# Designing a minibinder against a Tir chaperone family protein

The target is a Tir chaperone family protein from Desulfovibrio vulgaris.

Target sequence: MTIRENAQQILDGLAETLQCGPLAFDDANKVDFGIDEDMGAIIYLSEDTSSLVVSIIPGRVDPDDTGLLYDILCGNYMWGFSAGGNMGIDRETGLLSIHRLIELPVDVAGDPMAFPELFAAMVGAARYWRARLAPEGTAPAASGAPTDFSGMIRI

Starting binder: QRIYVPEENLNLKAALQKMLKELLEEIEEIKKKYGGDVEDLYDFYEEVEKELEENEDSDDFDDVFILVFKLRAMVYKFKILN

Folding the sequences together gives this model.
Amino acid sequence: MTIRENAQQILDGLAETLQCGPLAFDDANKVDFGIDEDMGAIIYLSEDTSSLVVSIIPGRVDPDDTGLLYDILCGNYMWGFSAGGNMGIDRETGLLSIHRLIELPVDVAGDPMAFPELFAAMVGAARYWRARLAPEGTAPAASGAPTDFSGMIRI
Amino acid sequence: QRIYVPEENLNLKAALQKMLKELLEEIEEIKKKYGGDVEDLYDFYEEVEKELEENEDSDDFDDVFILVFKLRAMVYKFKILN
Repeated sequence: MTIRENAQQILDGLAETLQCGPLAFDDANKVDFGIDEDMGAIIYLSEDTSSLVVSIIPGRVDPDDTGLLYDILCGNYMWGFSAGGNMGIDRETGLLSIHRLIELPVDVAGDPMAFPELFAAMVGAARYWRARLAPEGTAPAASGAPTDFSGMIRI
Repeated sequence: QRIYVPEENLNLKAALQKMLKELLEEIEEIKKKYGGDVEDLYDFYEEVEKELEENEDSDDFDDVFILVFKLRAMVYKFKILN
């Protein structure tokens, strides 16, 4: 099985879970789709390095919001608020990305839900950061979190 | 270009359960390797598990995700610093 065939198996399993019809890599080796109304997802195949890059994009970051920038850095700490991935900001667009590199091949048949569940976890992190990114409004970011737990992560 | 995936097609509950299971395995590994005092990690794990159970019928898992993210940072911080 080629690396491209293995990556297509991963997409097929994701598409089945998402019930969105077939997913296929385009001529630039990318799959690009929206999640809900306001987040993006990109899955990129790097044949050269035998890897997938999964990027979930919750929105834009205002570069002058230094408090938010600091919170994003704290969220990167120990892969906590990135659901095991990393967060970065594209300097040209201001878009926040939560991304993971996945080494191929992956045994899809052995654990067919591993990738869909990884993807869903990244969406969970993206939803958290989407609420913290407020280009036009007030989001009740972490206001629903239990107060008793907020003091346990003090760095 | 107009493919939208509604959140409801993602099994967020299963993703939370998997992350939480993996974090418990990491806590057990810390205890085994270092013999360290992991009681605070277990206590927080149990609170997260309880919150997940209390929201079992909910469509909104955002609060549980926050707790799982906090636990993840605590577990890996402990692992690196001890």

None of these binders has been made or tested; all structures and binding effects are predictions.

The first design changes the binder's N to Q at position 9 and K to E at position 70, and ranks far worse than the start. N9 originally hydrogen-bonds to the backbone of target L18, while K70 lies against target F81. The edited binder cannot be placed reliably, so neither edit can be singled out. The start remains the current lead.

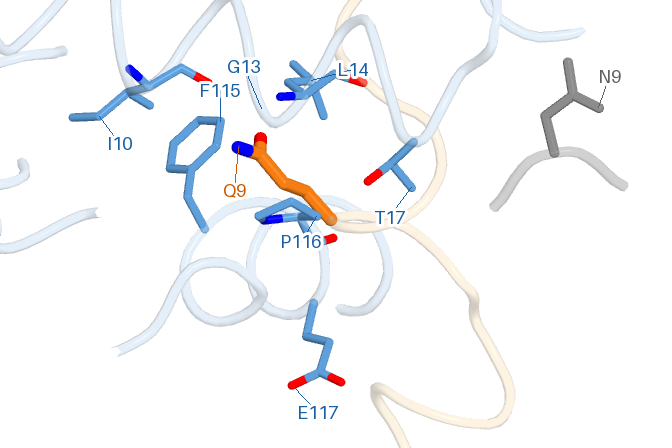
N to Q at position 9, overlaid on the earlier pose, with the old side chain gray, the new one orange, and target residues including L14 and T17 blue. Only one of the repeated predictions is pictured each time, with dashes for its possible hydrogen bonds; the description keeps to bonds found in a majority of the models.

With Y to T at position 4 and L to F at position 12, the modelled interaction gets much stronger. The smaller T4 keeps target D36 but gives up G34 and E37. In the binder's first helix, L12 touches only target A120, whereas F12 also reaches V123 and R127. The ring plausibly covers this helical surface better, though the edits share the credit. This becomes the current lead.

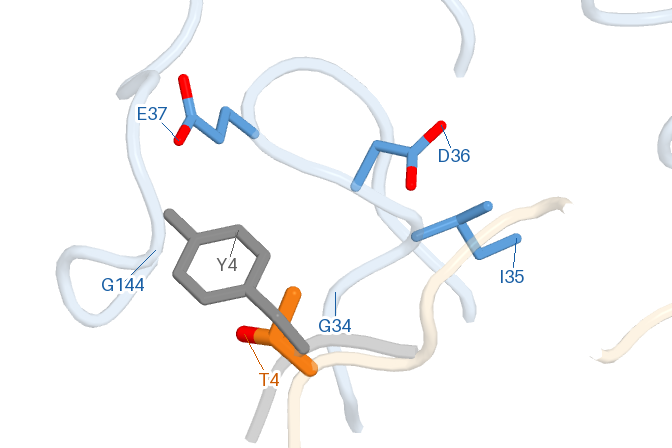
Y to T at position 4, beside target G34, D36 and E37.

Changing L to M at position 10 and M to E at position 19 gives a design that ranks far worse. In the current lead, L10 sits among target L18, F119, A120 and V123, and binder M19 meets target A121. No dependable pose emerges. Reshaping the first nonpolar contact or adding charge to the second could each be costly.

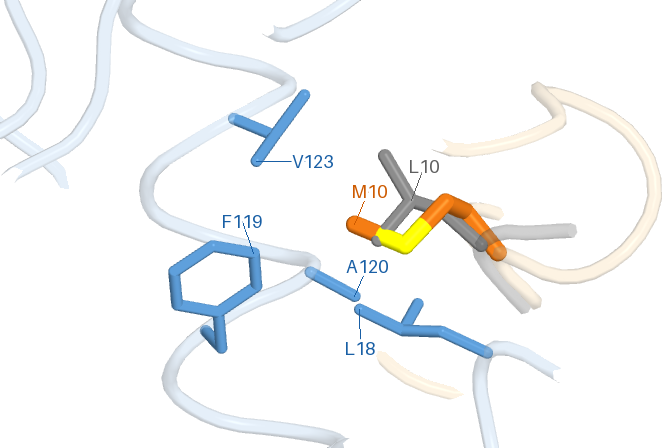
L to M at position 10, among target L18, F119, A120 and V123.

After F to G at position 12, the modelled interaction gets much weaker, and the binder's placement is uncertain. Glycine has no side chain to cover target A120, V123 and R127, and its flexibility may also loosen the binder's helix.

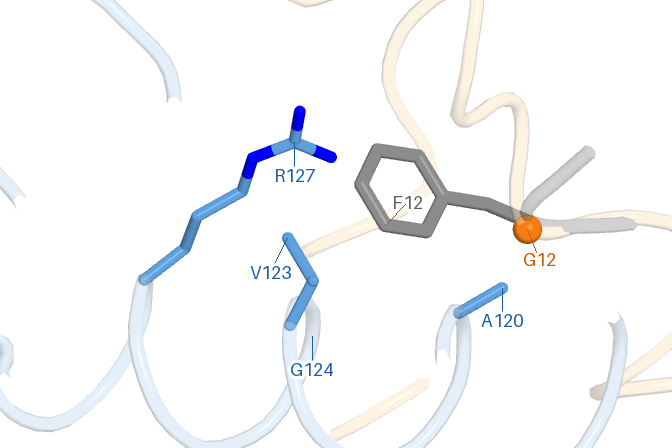
F to G at position 12, facing target A120, V123 and R127.

Y to V at position 76 leaves the ranking about the same. From the binder's third helix, valine touches target M78 and W79 just as tyrosine does, suggesting that the ring is dispensable. The edit is not kept.

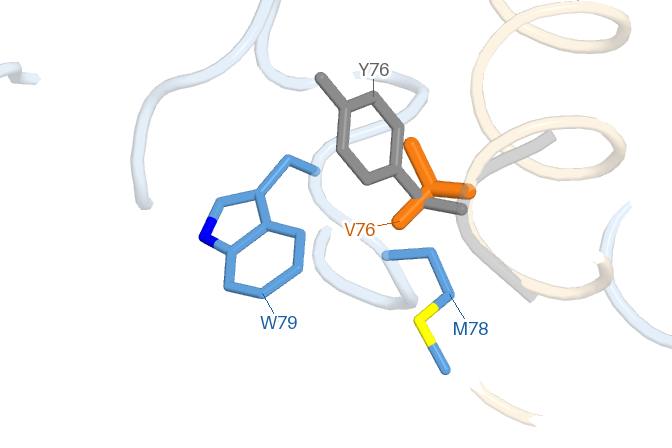
Y to V at position 76, beside target M78 and W79.

F to W at position 65 makes little difference to the modelled interaction. Binder F65 lies over target G124, where the absence of a side chain leaves room for a ring. Tryptophan keeps that contact and adds target A121 without clear benefit, so F65 stays.

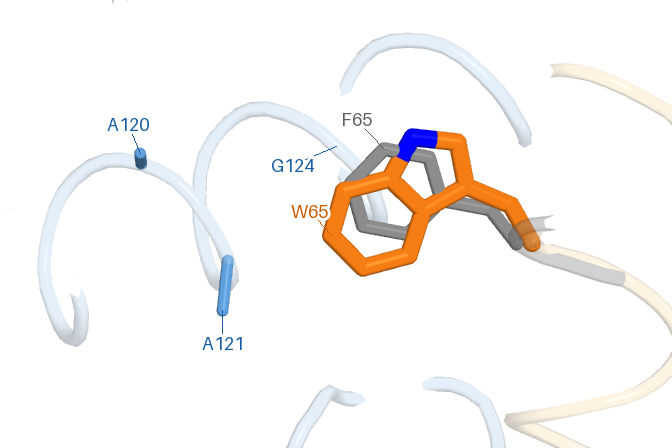
F to W at position 65, near target A120, A121 and G124.

The next design pairs V to I at position 5 with E to T at position 7, and ranks about level with the current lead. I5 preserves the backbone hydrogen bonds to target G34 and D36 while trading target F33 for I35. T7 loses the salt bridge to target R127, but replaces a like-charge encounter with target D36 with an extra hydrogen bond. Gains and losses may cancel, and neither edit is adopted here.

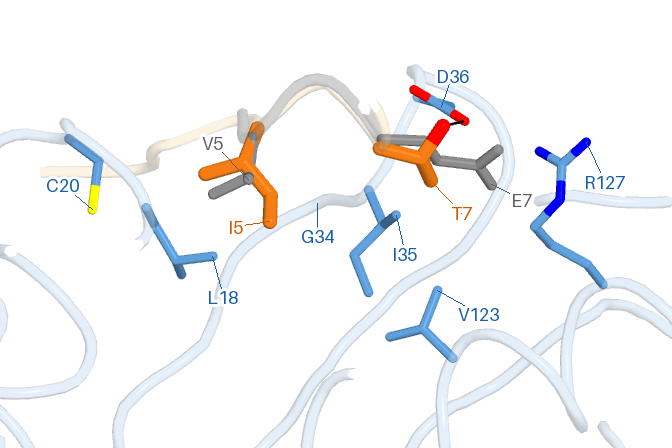
V to I at position 5 and E to T at position 7, near target I35, D36 and R127.

With F to I at position 65, the design ranks far worse. Isoleucine loses target G124 and finds no lasting contact elsewhere. Since tryptophan is tolerated, the position seems to need the reach and flat face of an aromatic ring.

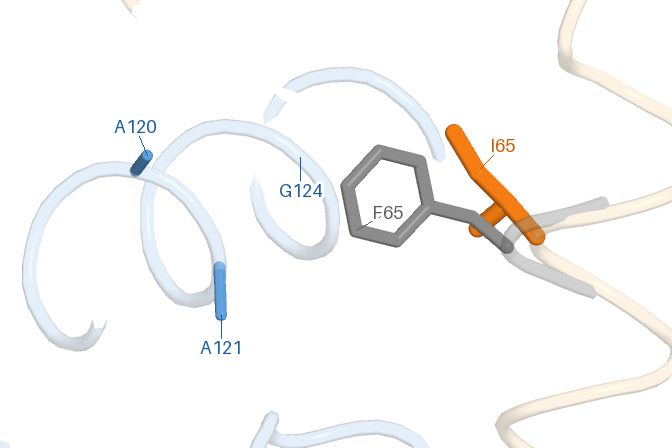
F to I at position 65, near target A121 and G124.

P to I at position 6 makes the modelled interaction weaker. Both residues only graze target D36, so their direct contacts do not explain the drop. Proline may help hold the binder's loop in shape.

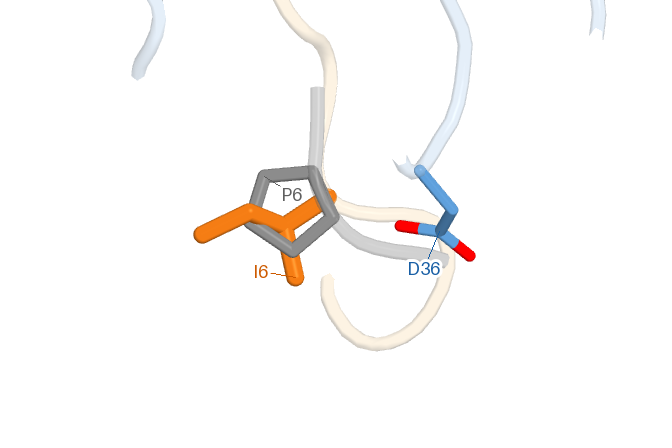
P to I at position 6, beside target D36.

Combining L to A at position 10 with K to I at position 18 ranks far worse, and yields no trustworthy pose. Alanine is probably too short to fill the nonpolar site around target L18 and F119. Isoleucine cannot reproduce binder K18's salt bridge to target D111. Either loss could matter.

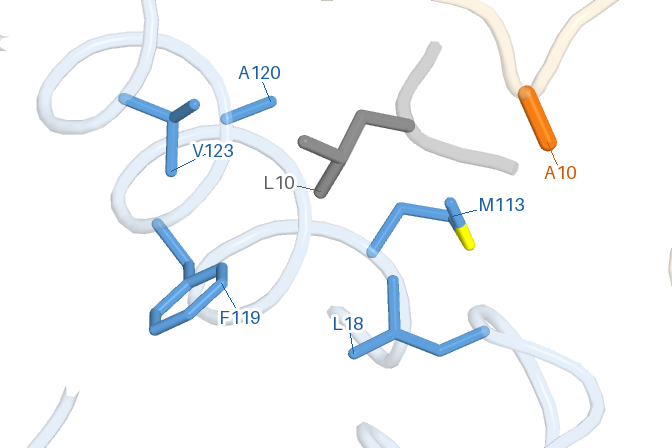
L to A at position 10, overlaid on the earlier pose near target L18, F119 and V123.

On changing A to E at position 15, the modelled interaction gets much weaker. The binder's alanine fits against target E117, A120 and A121. The variant has no reliable placement, but glutamate would probably crowd this spot and bring a negative charge close to target E117.

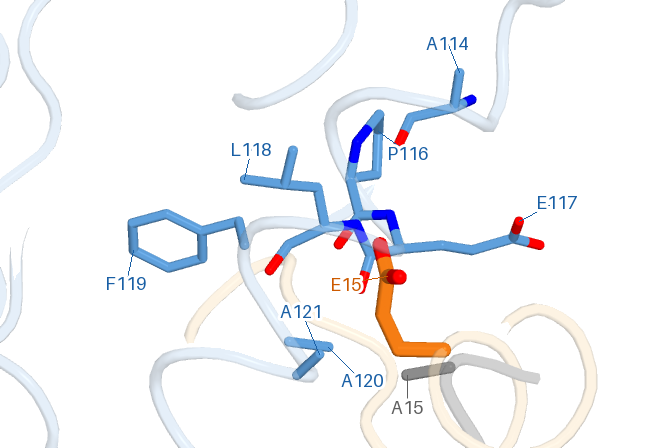
A to E at position 15, overlaid on the earlier pose near target E117, A120 and A121.

A design with R to F at position 2 and F to L at position 12 ranks far worse. Position 2 exchanges a salt bridge to target D32 for contact with F33 and G34. Binder L12 keeps target A120 but falls short of V123 and R127. This fits a preference for a ring at position 12, although the lost salt bridge may contribute.

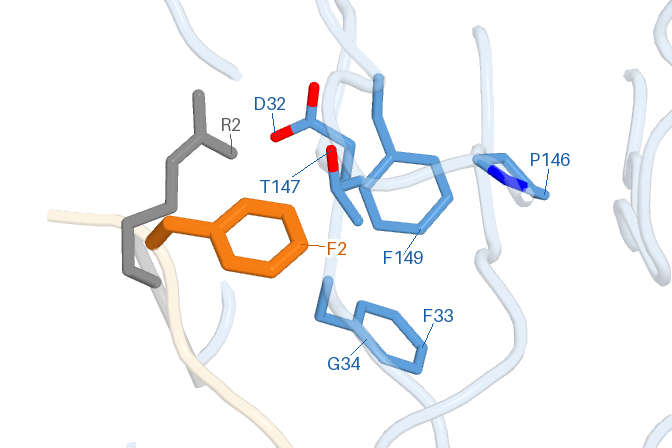
R to F at position 2, beside target D32, F33 and G34.

Y to N at position 76 makes the modelled interaction stronger. Asparagine gives up target W79 but stays against M78 and hydrogen-bonds to its backbone. Valine brings no gain here, so the new bond is a likelier explanation than smaller size alone. This design becomes the current lead.

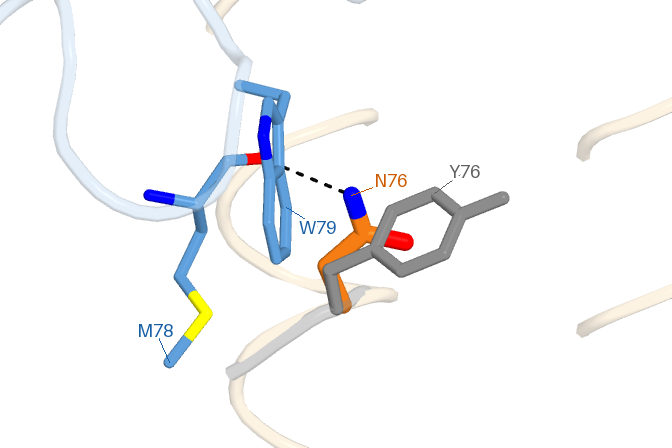
Y to N at position 76, beside target M78 and W79.

F to P at position 12 ranks far worse, with no convincing bound arrangement. The ring that covers target A120 and V123 is gone, and proline may also distort the binder's backbone near the start of the helix.

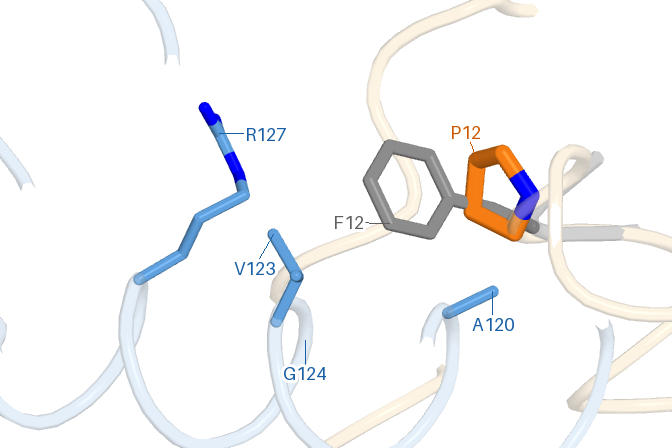
F to P at position 12, overlaid on the earlier pose near target A120 and V123.

With E to N at position 7 and L to E at position 10, the modelled interaction gets much weaker, and the pose is uncertain. Neutral asparagine cannot replace binder E7's salt bridges to target R127 and R130, and glutamate would put charge into binder L10's nonpolar site. The earlier tolerance of threonine at position 7 points toward position 10, without proving it.

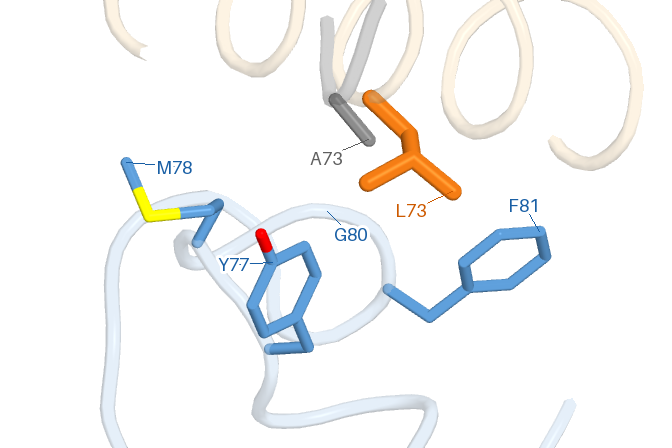
E to N at position 7 and L to E at position 10, overlaid on the earlier pose near target L18 and F119.

A to L at position 73 leaves the ranking essentially unchanged. Alanine only skims target Y77, M78 and G80, while leucine settles against Y77. Elsewhere, binder K18 loses its salt bridge to target D111, perhaps offsetting the gain. A73 stays.

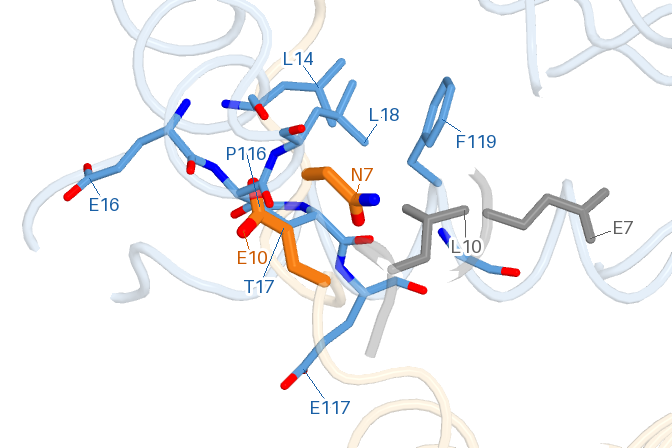
A to L at position 73, near target Y77, M78 and G80.

Together, R to K at position 2 and M to H at position 19 make the modelled interaction much weaker. R2 forms a salt bridge with target D32 and a hydrogen bond to the backbone of F33. Lysine holds neither, despite having the same charge. H19 still touches target A121, but its more polar ring may suit that surface less well. The two effects cannot be separated.

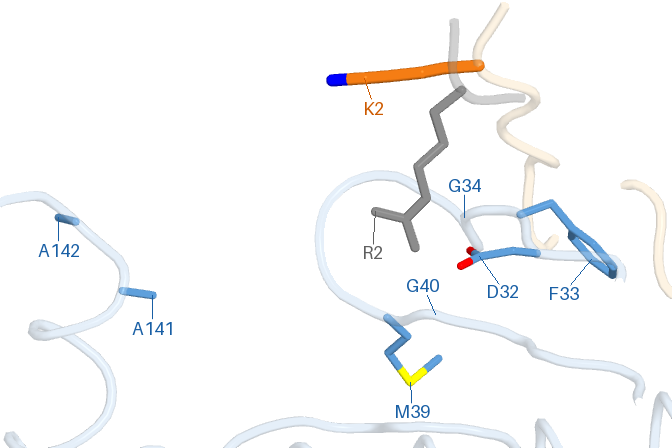
R to K at position 2, beside target D32 and F33.

Pairing V to I at position 5 with K to R at position 18 ranks better. I5 keeps target L18, C20 and F33 and adds I35. Binder R18 retains the salt bridges to target D111 and E117 and also reaches A114. Both edits extend contacts while preserving the chemistry, which may explain the gain, though neither is tried alone. Both enter the current lead.

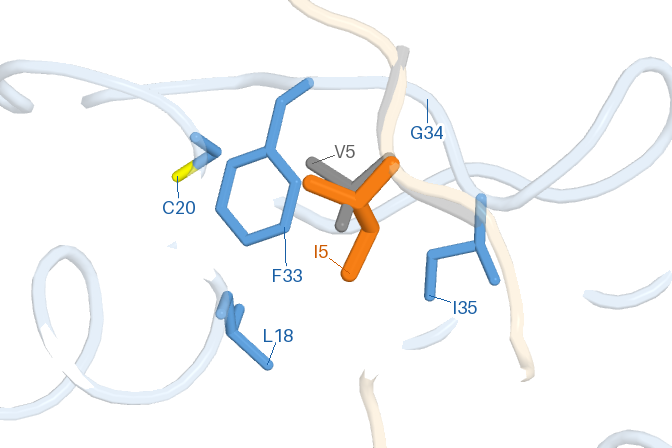
V to I at position 5, among target L18, C20, F33 and I35.

N to Q at position 9 with R to L at position 72 leaves the modelled interaction about as strong as before. Q9 still touches target L18 but loses the hydrogen bond to its backbone, while binder L72 keeps target G80 and adds A83. Neither is kept. Glutamine's acceptability here suggests that the charge reversal at position 70 is the larger problem in the first design.

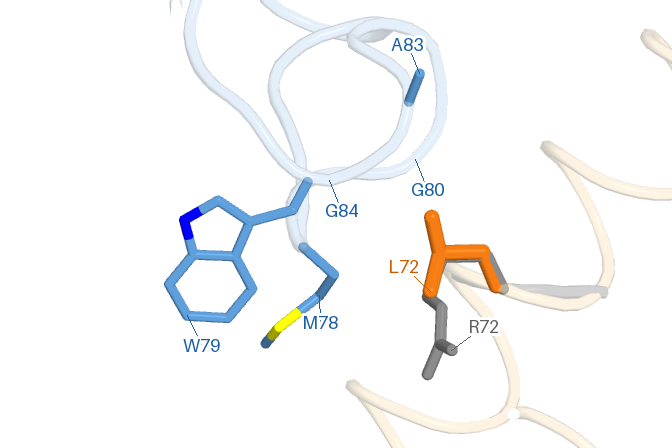
R to L at position 72, near target W79, G80 and A83.

The best design overall ranks far better than the start and has a confidently predicted interface. It carries Y to T at position 4, V to I at position 5, L to F at position 12, K to R at position 18 and Y to N at position 76.

Final binder: QRITIPEENLNFKAALQRMLKELLEEIEEIKKKYGGDVEDLYDFYEEVEKELEENEDSDDFDDVFILVFKLRAMVNKFKILN

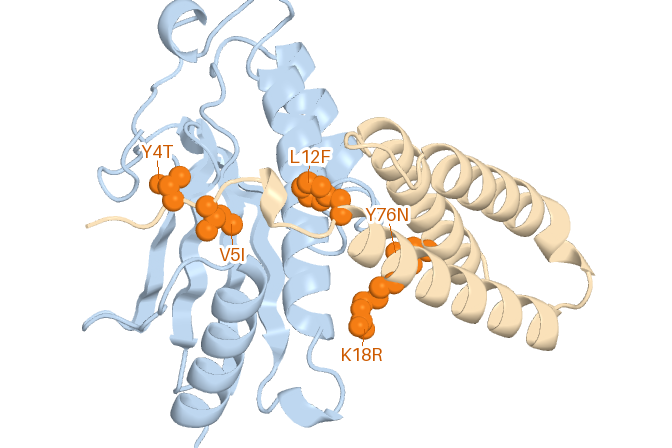
The final complex, with the target pale blue, the binder pale orange and side chains that differ from the start as orange spheres.

The predictions favor a binder whose positions 3 and 5 pair with the target backbone at G34 and D36, with a branched nonpolar residue at 5. Along the target helix from E117 to R127, they favor binder leucine at 10, phenylalanine at 12, a small residue at 15 and an aromatic ring at 65. Binder M19 and F69 extend this nonpolar surface, though F69 is never varied.

Around that core, the preferred binder has arginine at 2 facing target D32, a positive side chain at 18 facing target D111 and E117, and asparagine at 76 bonding to the backbone of target M78. The evidence for positions 2, 5, 10, 18 and 19 comes from paired edits and is less certain.

The predictions argue against removing the rings at 12 or 65, replacing proline at 6 with isoleucine, or placing glutamate at 15, and probably at 10, 19 or 70. Extra bulk at 65 or 73 adds contact without a clear gain in predicted binding.